# Substitutions in a minibinder against a Bacteroidales cupin

The target was a cupin domain-containing protein from Bacteroidales.

Target sequence: MSDNDDNLLKTTELIRTDRSWDGVELPDYPQGRPDLVAIKYEIPAGQKLCWHHHPVMNCGILVQGELTIVSEDGTEKVLHEGEAVVEMVGTVHHGENRGTKAVVLYMFYLSQPGLPLSVQHPEVGK

Starting binder sequence: QKFSPEERAQFKFIRQFAAREGRYGISDEVVRLMRILSEADREEFRRVMRELMKKAAEGKLTFEELKAFLERMARKAGEGGKPLLEELAQ

Modelled complex:
Amino acid sequence: MSDNDDNLLKTTELIRTDRSWDGVELPDYPQGRPDLVAIKYEIPAGQKLCWHHHPVMNCGILVQGELTIVSEDGTEKVLHEGEAVVEMVGTVHHGENRGTKAVVLYMFYLSQPGLPLSVQHPEVGK
Amino acid sequence: QKFSPEERAQFKFIRQFAAREGRYGISDEVVRLMRILSEADREEFRRVMRELMKKAAEGKLTFEELKAFLERMARKAGEGGKPLLEELAQ
Repeated sequence: MSDNDDNLLKTTELIRTDRSWDGVELPDYPQGRPDLVAIKYEIPAGQKLCWHHHPVMNCGILVQGELTIVSEDGTEKVLHEGEAVVEMVGTVHHGENRGTKAVVLYMFYLSQPGLPLSVQHPEVGK
Repeated sequence: QKFSPEERAQFKFIRQFAAREGRYGISDEVVRLMRILSEADREEFRRVMRELMKKAAEGKLTFEELKAFLERMARKAGEGGKPLLEELAQ
């Protein structure tokens, strides 16, 4: 008889919150028709992403590497492999891959038709 | 320019307090304003924010009081304060 480990359901709650990672309360769920979007990010070692904010809630999980999220006031969050994150809404930030491996991150956006997933701030950090 | 731990706590307070009003862009404009204020005006900001945060801990701070203070600080920066004034006016 084989070992039953392959058949055993195991659940682990990674995150449960009404706040983004910086402790700020999230907005209410959007009203109207949903527009759910999932995006896989592959971020090369050493890359810094553009500064942006999200007008909608988004959350996800980092599956490879290590990502540093930086806000304009210098506050940082280091996201580790296997960690879920709830991203800031409305606050300008960007990700930096300061490590030596590519970052693989899956993000899920709770959007509405007609709203962008992000708004770029190209003059930040220049 | 780096911000002190106290300044970062004050920005976080503004972010959290404004979020209760559905306002999420104010703190970023405050951070940008603080980069252009004189040291004397930054000290005034820190001093008054300590008082407002104490008032908030007592349950006595209104968003309008926070907004009025931030408007006053924005006006000290002339043209540089306009983005914060626009954000506050929404």

All structures and outcomes described here were predicted by computation, not measured.

## F3Y+D28I+V31R

The combination F3Y+D28I+V31R was expected to hurt badly relative to the starting design, which remained the current lead. Binder F3, in a loop, had rested against target D73. On binder helix 2, D28 had hydrogen-bonded to the backbone of target V92, and V31 had lain against target E72 and D73. The variant could not be placed reliably on the target, and no single substitution could be blamed.

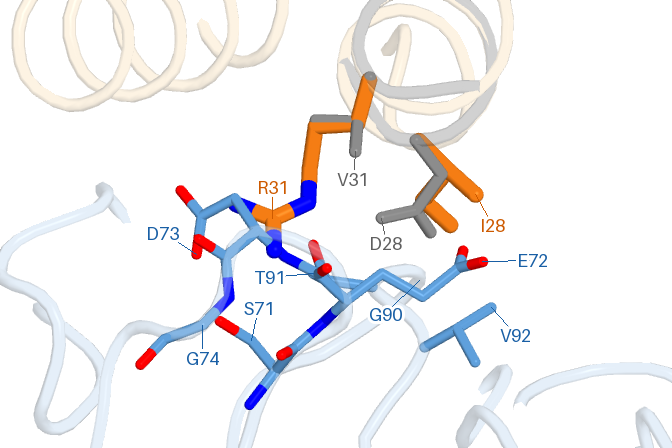
D28I and V31R, laid onto the earlier pose near target E72, D73, T91 and V92, with old side chains in gray, new ones in orange and target residues in blue. Throughout, dashed lines are the polar contacts of just the one model drawn; some don't hold up in repeat predictions, and the text doesn't count them.

## F11L

On its own, F11L was expected to hurt severely. The ring of F11, on binder helix 1, had leaned on target D73, and with leucine there the prediction found no dependable binding arrangement. Leucine is also hydrophobic, so the size or flat shape of the ring may have been what mattered.

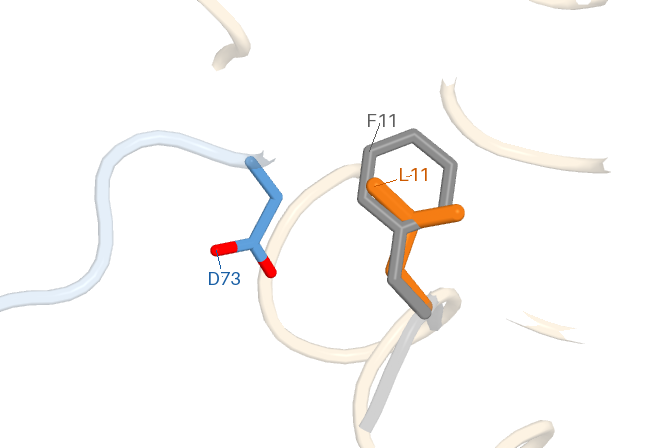
F11L, overlaid on the earlier pose beside target D73.

## R32Y

R32Y was expected to do considerable harm. On binder helix 2, R32 had lain against target E72 and formed a salt bridge with it. The variant's position on the target was uncertain, but a neutral tyrosine cannot supply that charge pairing, a plausible part of the cost.

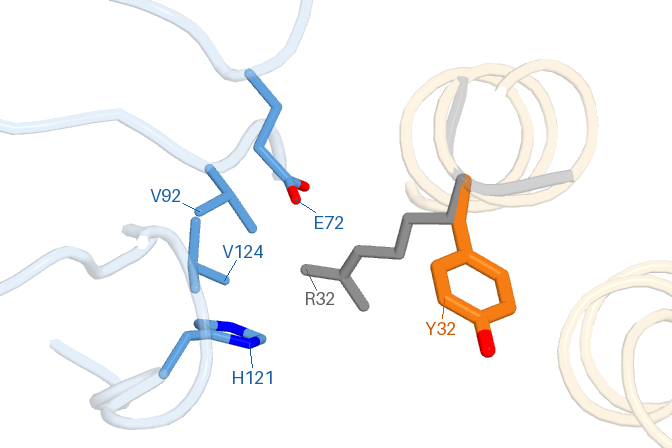
R32Y, superimposed on the earlier pose near target E72, V92, H121 and V124.

## Y24R

Y24R was expected to help, and this design became the current lead. In a binder loop, Y24 had hydrogen-bonded to the backbone of target E25 and touched target P27, V89 and G90. Arginine kept all of these except the contact with G90. The contacts alone did not explain the gain, although a positive charge may have suited a target surface rich in acidic residues.

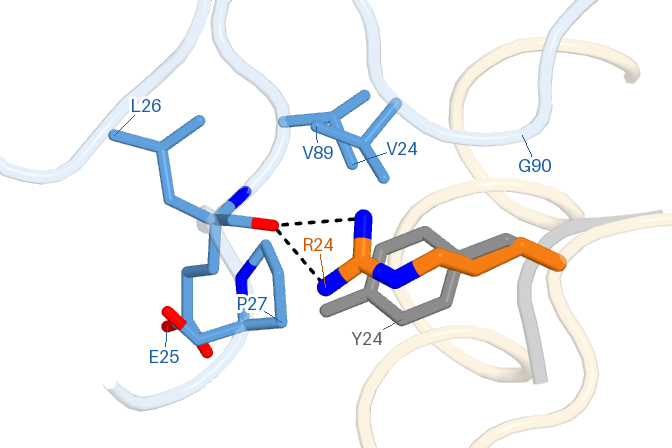
Y24R with target E25, L26, P27, V89 and G90.

## Q16T

Compared with the current lead, Q16T was expected to hurt greatly. Q16, on binder helix 1, had sat against target V24, and the threonine variant had no trustworthy placement. Threonine is shorter, branches close to the backbone and is less favorable in helices, so lost reach or a less stable helix could have been responsible.

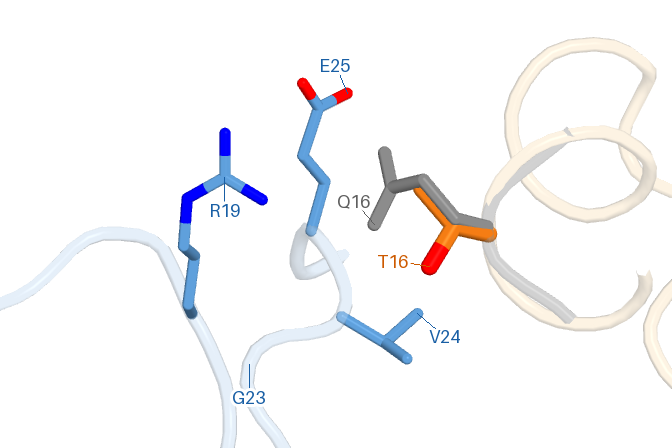
Q16T, laid onto the earlier pose near target R19, G23, V24 and E25.

## R8Q+A9E+K12R

Together, R8Q+A9E+K12R were expected to help, and they joined Y24R in the current lead. All three lay on binder helix 1. Where R8 had simply rested on target D73, Q8 hydrogen-bonded to its backbone. Binder position 9 made no consistent contact as either alanine or glutamate. Binder K12 had hydrogen-bonded to the backbone of target D22, whereas R12 only grazed target D22 and V24. The helix thus traded backbone partners, but the benefit could not be assigned to any one substitution.

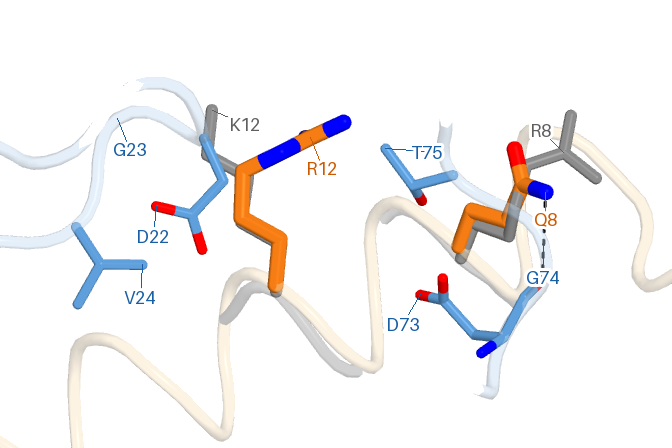
R8Q and K12R with target D22, V24, D73, G74 and T75.

## Q8L+F11D+R32H

The design with Q8L+F11D+R32H was expected to hurt binding heavily and was dropped. It gave no reliable complex. In the current lead, binder Q8 and F11 met target D73, while binder R32 formed salt bridges with target E72 and E123. Leucine has no side-chain hydrogen-bonding group, aspartate would bring a like charge toward D73, and histidine is short and mostly neutral. Any of these could have contributed.

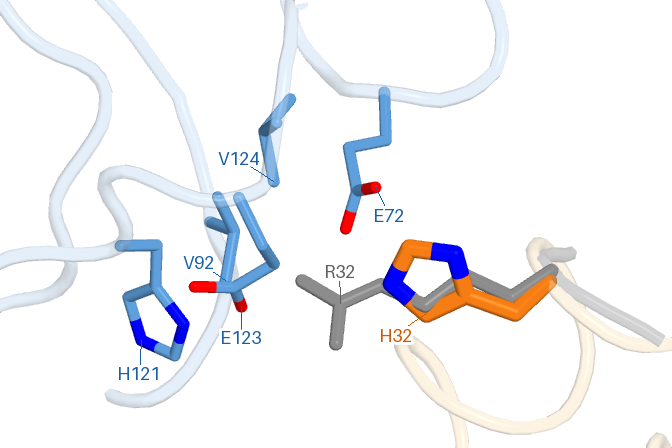
R32H, overlaid on the earlier pose near target E72, H121 and E123.

## D28A+R32K+R35V

D28A+R32K+R35V was expected to hurt by a wide margin. These substitutions altered the polar face of binder helix 2, where D28 had bonded to the backbone of target V92, R32 had paired with target E72 and E123, and R35 had bonded to the backbone of target E72. The new contacts were too uncertain to read, and the three effects could not be separated.

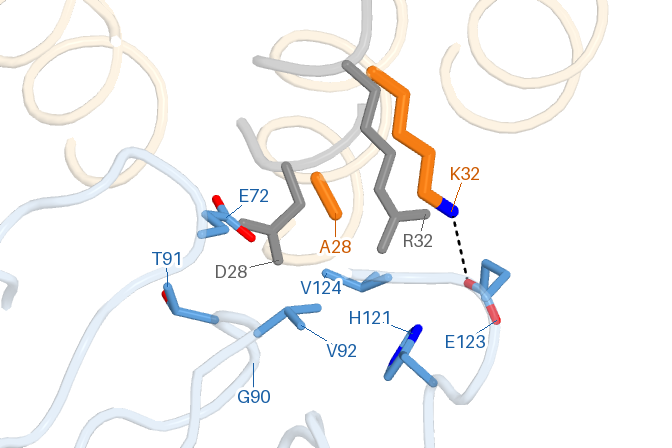
D28A and R32K with target E72, T91, V92 and E123.

## R32K

Taken alone, R32K was expected to hurt sharply, leaving the binder without a well-defined position. Lysine preserved the positive charge, so charge was apparently not enough. Arginine's longer side chain ends in a broad guanidinium group, which may have spanned target E72 and E123 in a way that lysine's amine could not.

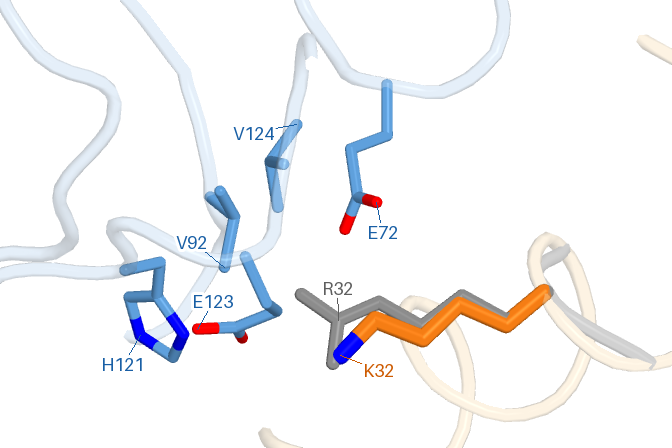
R32K, superimposed on the earlier pose near target E72, H121 and E123.

## R32E

The charge reversal R32E was expected to do serious harm. No convincing complex emerged. Glutamate could not replace the salt bridges from binder R32 to target E72 and E123, and would probably repel both. Alongside the tyrosine and lysine results, this suggested that the site needed arginine's shape as well as its charge.

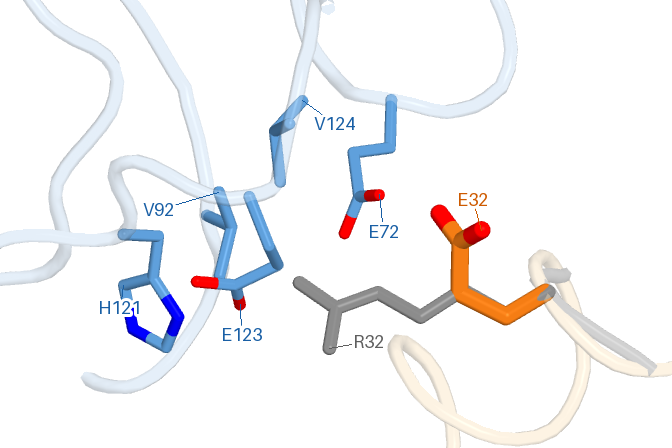
R32E, laid onto the earlier pose near target E72, H121 and E123.

## D28N

D28N was expected to help greatly and was carried into the current lead. Binder D28 had touched target T91 and V92 and hydrogen-bonded to the V92 backbone, but it had also held a negative charge close to target E72. Asparagine kept the packing and the bond with V92, no longer rested on T91, and added a hydrogen bond to the backbone of target G90.

The likely explanation was that an amide of nearly the same size removed the repulsion while supplying a hydrogen-bond donor. Elsewhere, binder R32 gained a hydrogen bond to target H121, and binder R20 came close to the like-charged target R19, a possible cost that did not cancel the gain.

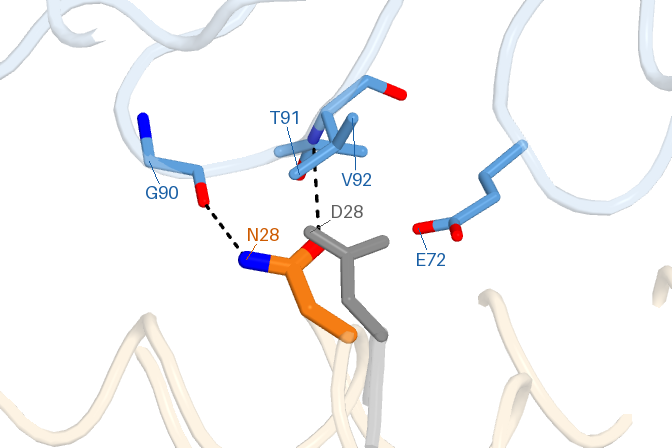
D28N with target E72, G90, T91 and V92.

## N28V

Against the current lead, N28V was expected to hurt substantially. Valine still lay against target V92, but the hydrogen bonds from binder N28 to the backbone of target G90 and V92 were gone. Since valine is also uncharged, the value of asparagine seemed to extend beyond avoiding repulsion to making those polar contacts.

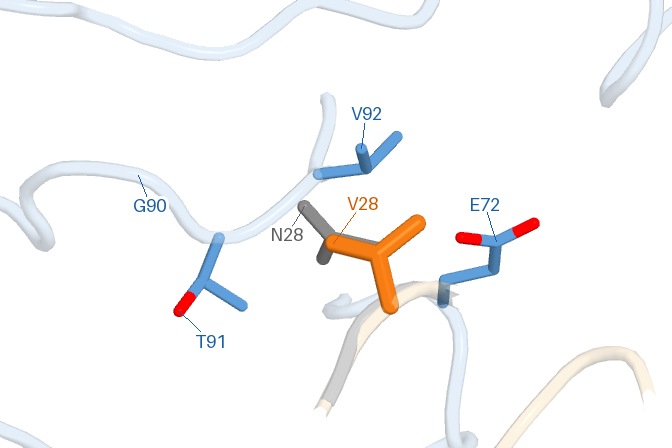
N28V beside target E72, G90, T91 and V92.

## R24H

R24H was expected to hurt a great deal. In the current lead, binder R24 hydrogen-bonded to the backbone of target E25 and L26 and lay along target L26, P27 and V89. Histidine instead bonded to the backbone of target V89 and touched G90. The shorter side chain apparently could not hold the target's E25 to P27 stretch, and its new contacts did not compensate.

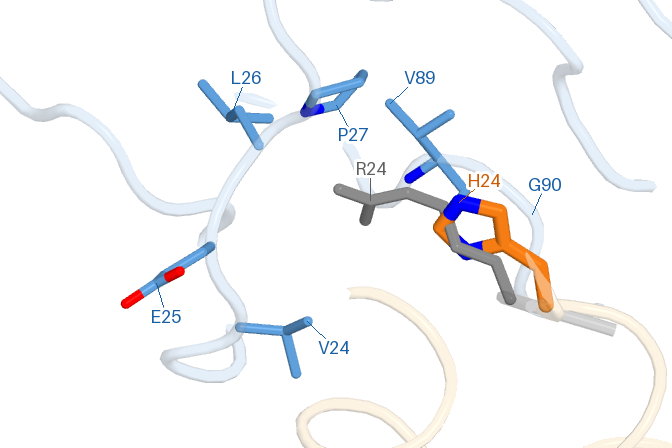
R24H among target E25, L26, P27, V89 and G90.

## N28Y

The substitution N28Y was expected to do major harm. Tyrosine rested on target V92 and H121 and hydrogen-bonded to target H121 and E123, but gave up the backbone bonds to G90 and V92. Binder R32, one helical turn away, also lost its packing and salt bridge with target E72 and its hydrogen bond to target H121. The ring appeared to gain its contacts at the expense of that neighbor.

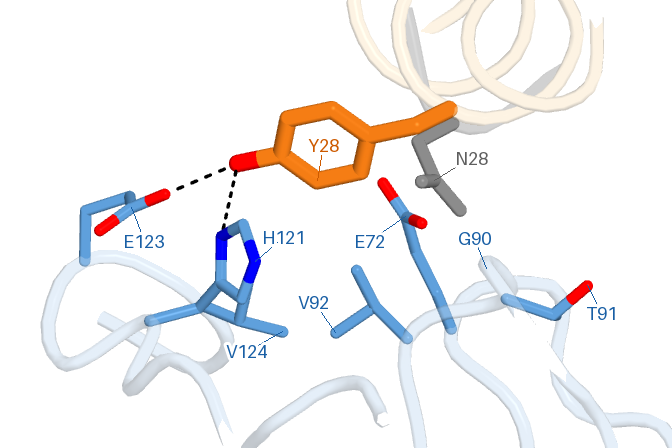
N28Y with target E72, G90, V92, H121 and E123.

## R12T+R24I+R32K

In combination, R12T+R24I+R32K were expected to hurt severely, and the predicted arrangement was unreliable. Binder R12 had only brushed target D22, G23 and V24, whereas binder R24 had held the backbone of target E25 and L26, and binder R32 had engaged target E72, H121 and E123. R32K alone had been damaging in an earlier lead, but its share of this result was unknown.

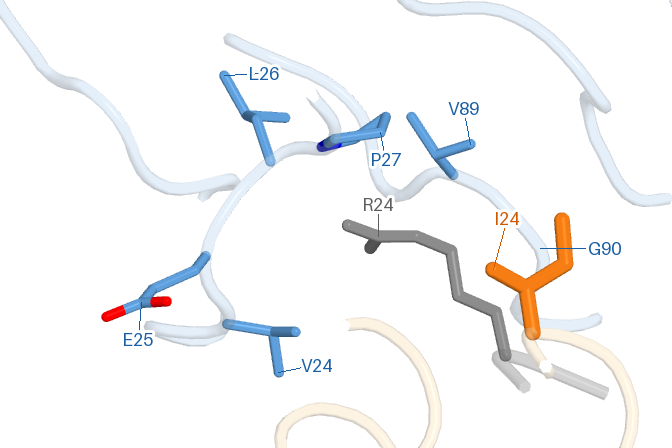
R24I near target E25, L26, P27 and V89.

## N28F

N28F was expected to hurt badly. Phenylalanine pressed against target E72, V92, H121 and V124 but made none of asparagine's backbone hydrogen bonds. As with tyrosine, binder R32 lost its hold on target E72 and its bond to H121. The shared pattern pointed to aromatic bulk at binder position 28 as the source of that disturbance.

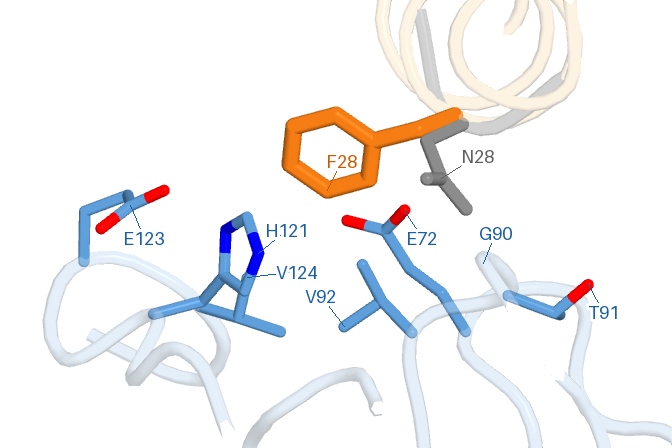
N28F among target E72, V92, H121 and V124.

## R24L

With R24L, binding was expected to suffer greatly. Leucine made only glancing contact with target V89 and G90, losing arginine's bonds to the backbone of target E25 and L26 and its packing along that loop. Binder R20 no longer sat close to target R19, but any relief from that repulsion was insufficient. As with histidine, the loss suggested a need for both reach and hydrogen bonding.

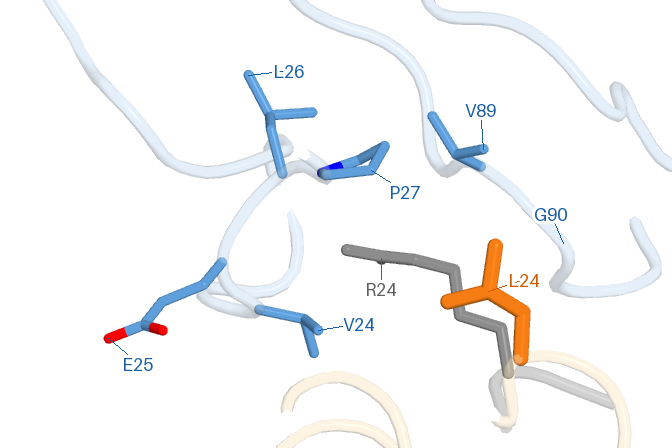
R24L beside target E25, L26, P27, V89 and G90.

## F11R

F11R was expected to hurt considerably. Binder R11 formed a salt bridge with target D73, where phenylalanine had only packed, but binder R15 lost its own salt bridge to that residue. Binder R32 also stopped resting on target E72. New packing between binder Q8 and target D73, and a hydrogen bond from binder R15 to target T91, did not make up the difference. The new arginine may have competed with R15, although the leucine result suggested that losing the ring was costly in itself.

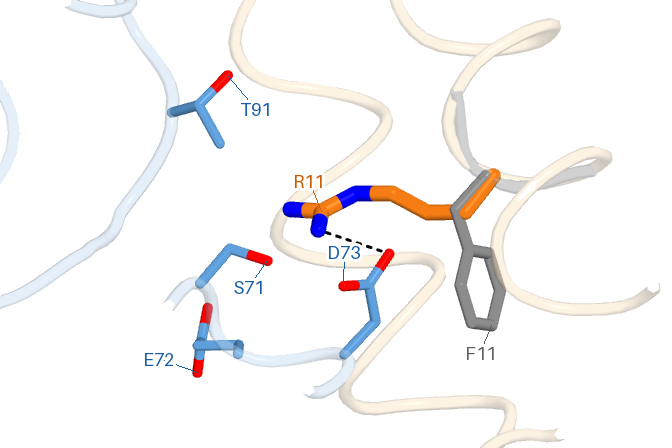
F11R with target S71, E72, D73 and T91.

## Q16H

Q16H was expected to hurt heavily and was not kept. In the current lead, binder Q16 touched target V24 and E25 and hydrogen-bonded to both the backbone and side chain of E25. Histidine retained only the packing against E25. Binder R20 also lost its salt bridge to target E25, along with its closeness to target R19. Taken with the threonine result, this implied that glutamine's flexible length and terminal amide suited this target loop.

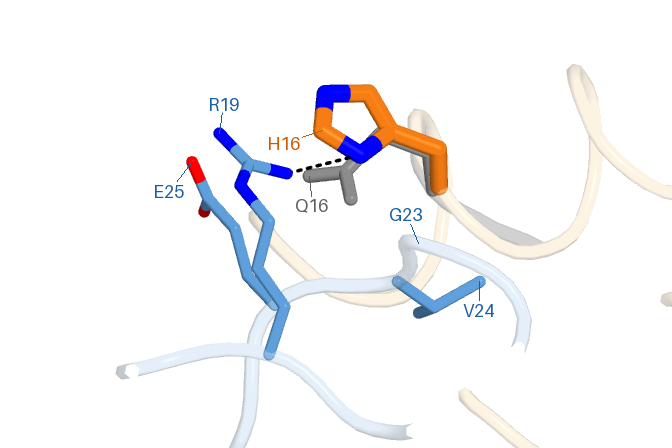
Q16H near target R19, G23, V24 and E25.

## R8Q+A9E+K12R+Y24R+D28N

The best design overall carried R8Q+A9E+K12R+Y24R+D28N. Together these substitutions were expected to help greatly relative to the start, and the interface was predicted with confidence.

Final binder sequence: QKFSPEEQEQFRFIRQFAAREGRRGISNEVVRLMRILSEADREEFRRVMRELMKKAAEGKLTFEELKAFLERMARKAGEGGKPLLEELAQ

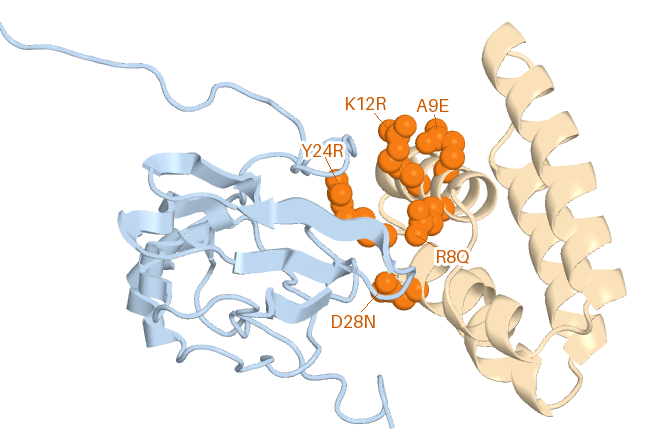
The whole final complex, with the target in pale blue, the binder in pale orange and the side chains that differ from the start as orange spheres.

## What the predictions favored

The predictions favored a binder that met the target's acidic loops with well-placed arginines and hydrogen bonds to exposed backbone. On binder helix 2, that meant a small neutral amide, N28, for the backbone of target G90 and V92, beside R32 for target E72, H121 and E123. In the binder loop, the long hydrogen-bond donor R24 suited the backbone of target E25 and L26. On binder helix 1, the preferred residues were an aromatic F11 against target D73 and a flexible, polar Q16 at target V24 and E25.

Binder R15 formed salt bridges with target D22 and D73, and binder R20 with target E25, but neither was varied. Binder F3, Q8, V31 and R35 also gathered around target E72 and D73. These were changed only in combinations, so their individual requirements remained open.

The predictions disfavored an acidic side chain near target E72, valine or an aromatic ring at binder position 28, and shorter side chains at binder positions 16 and 24. Even the conservative F11L and R32K were expected to be costly. New contacts brought no predicted benefit when they came at the expense of the salt bridges made by binder R15 or R32.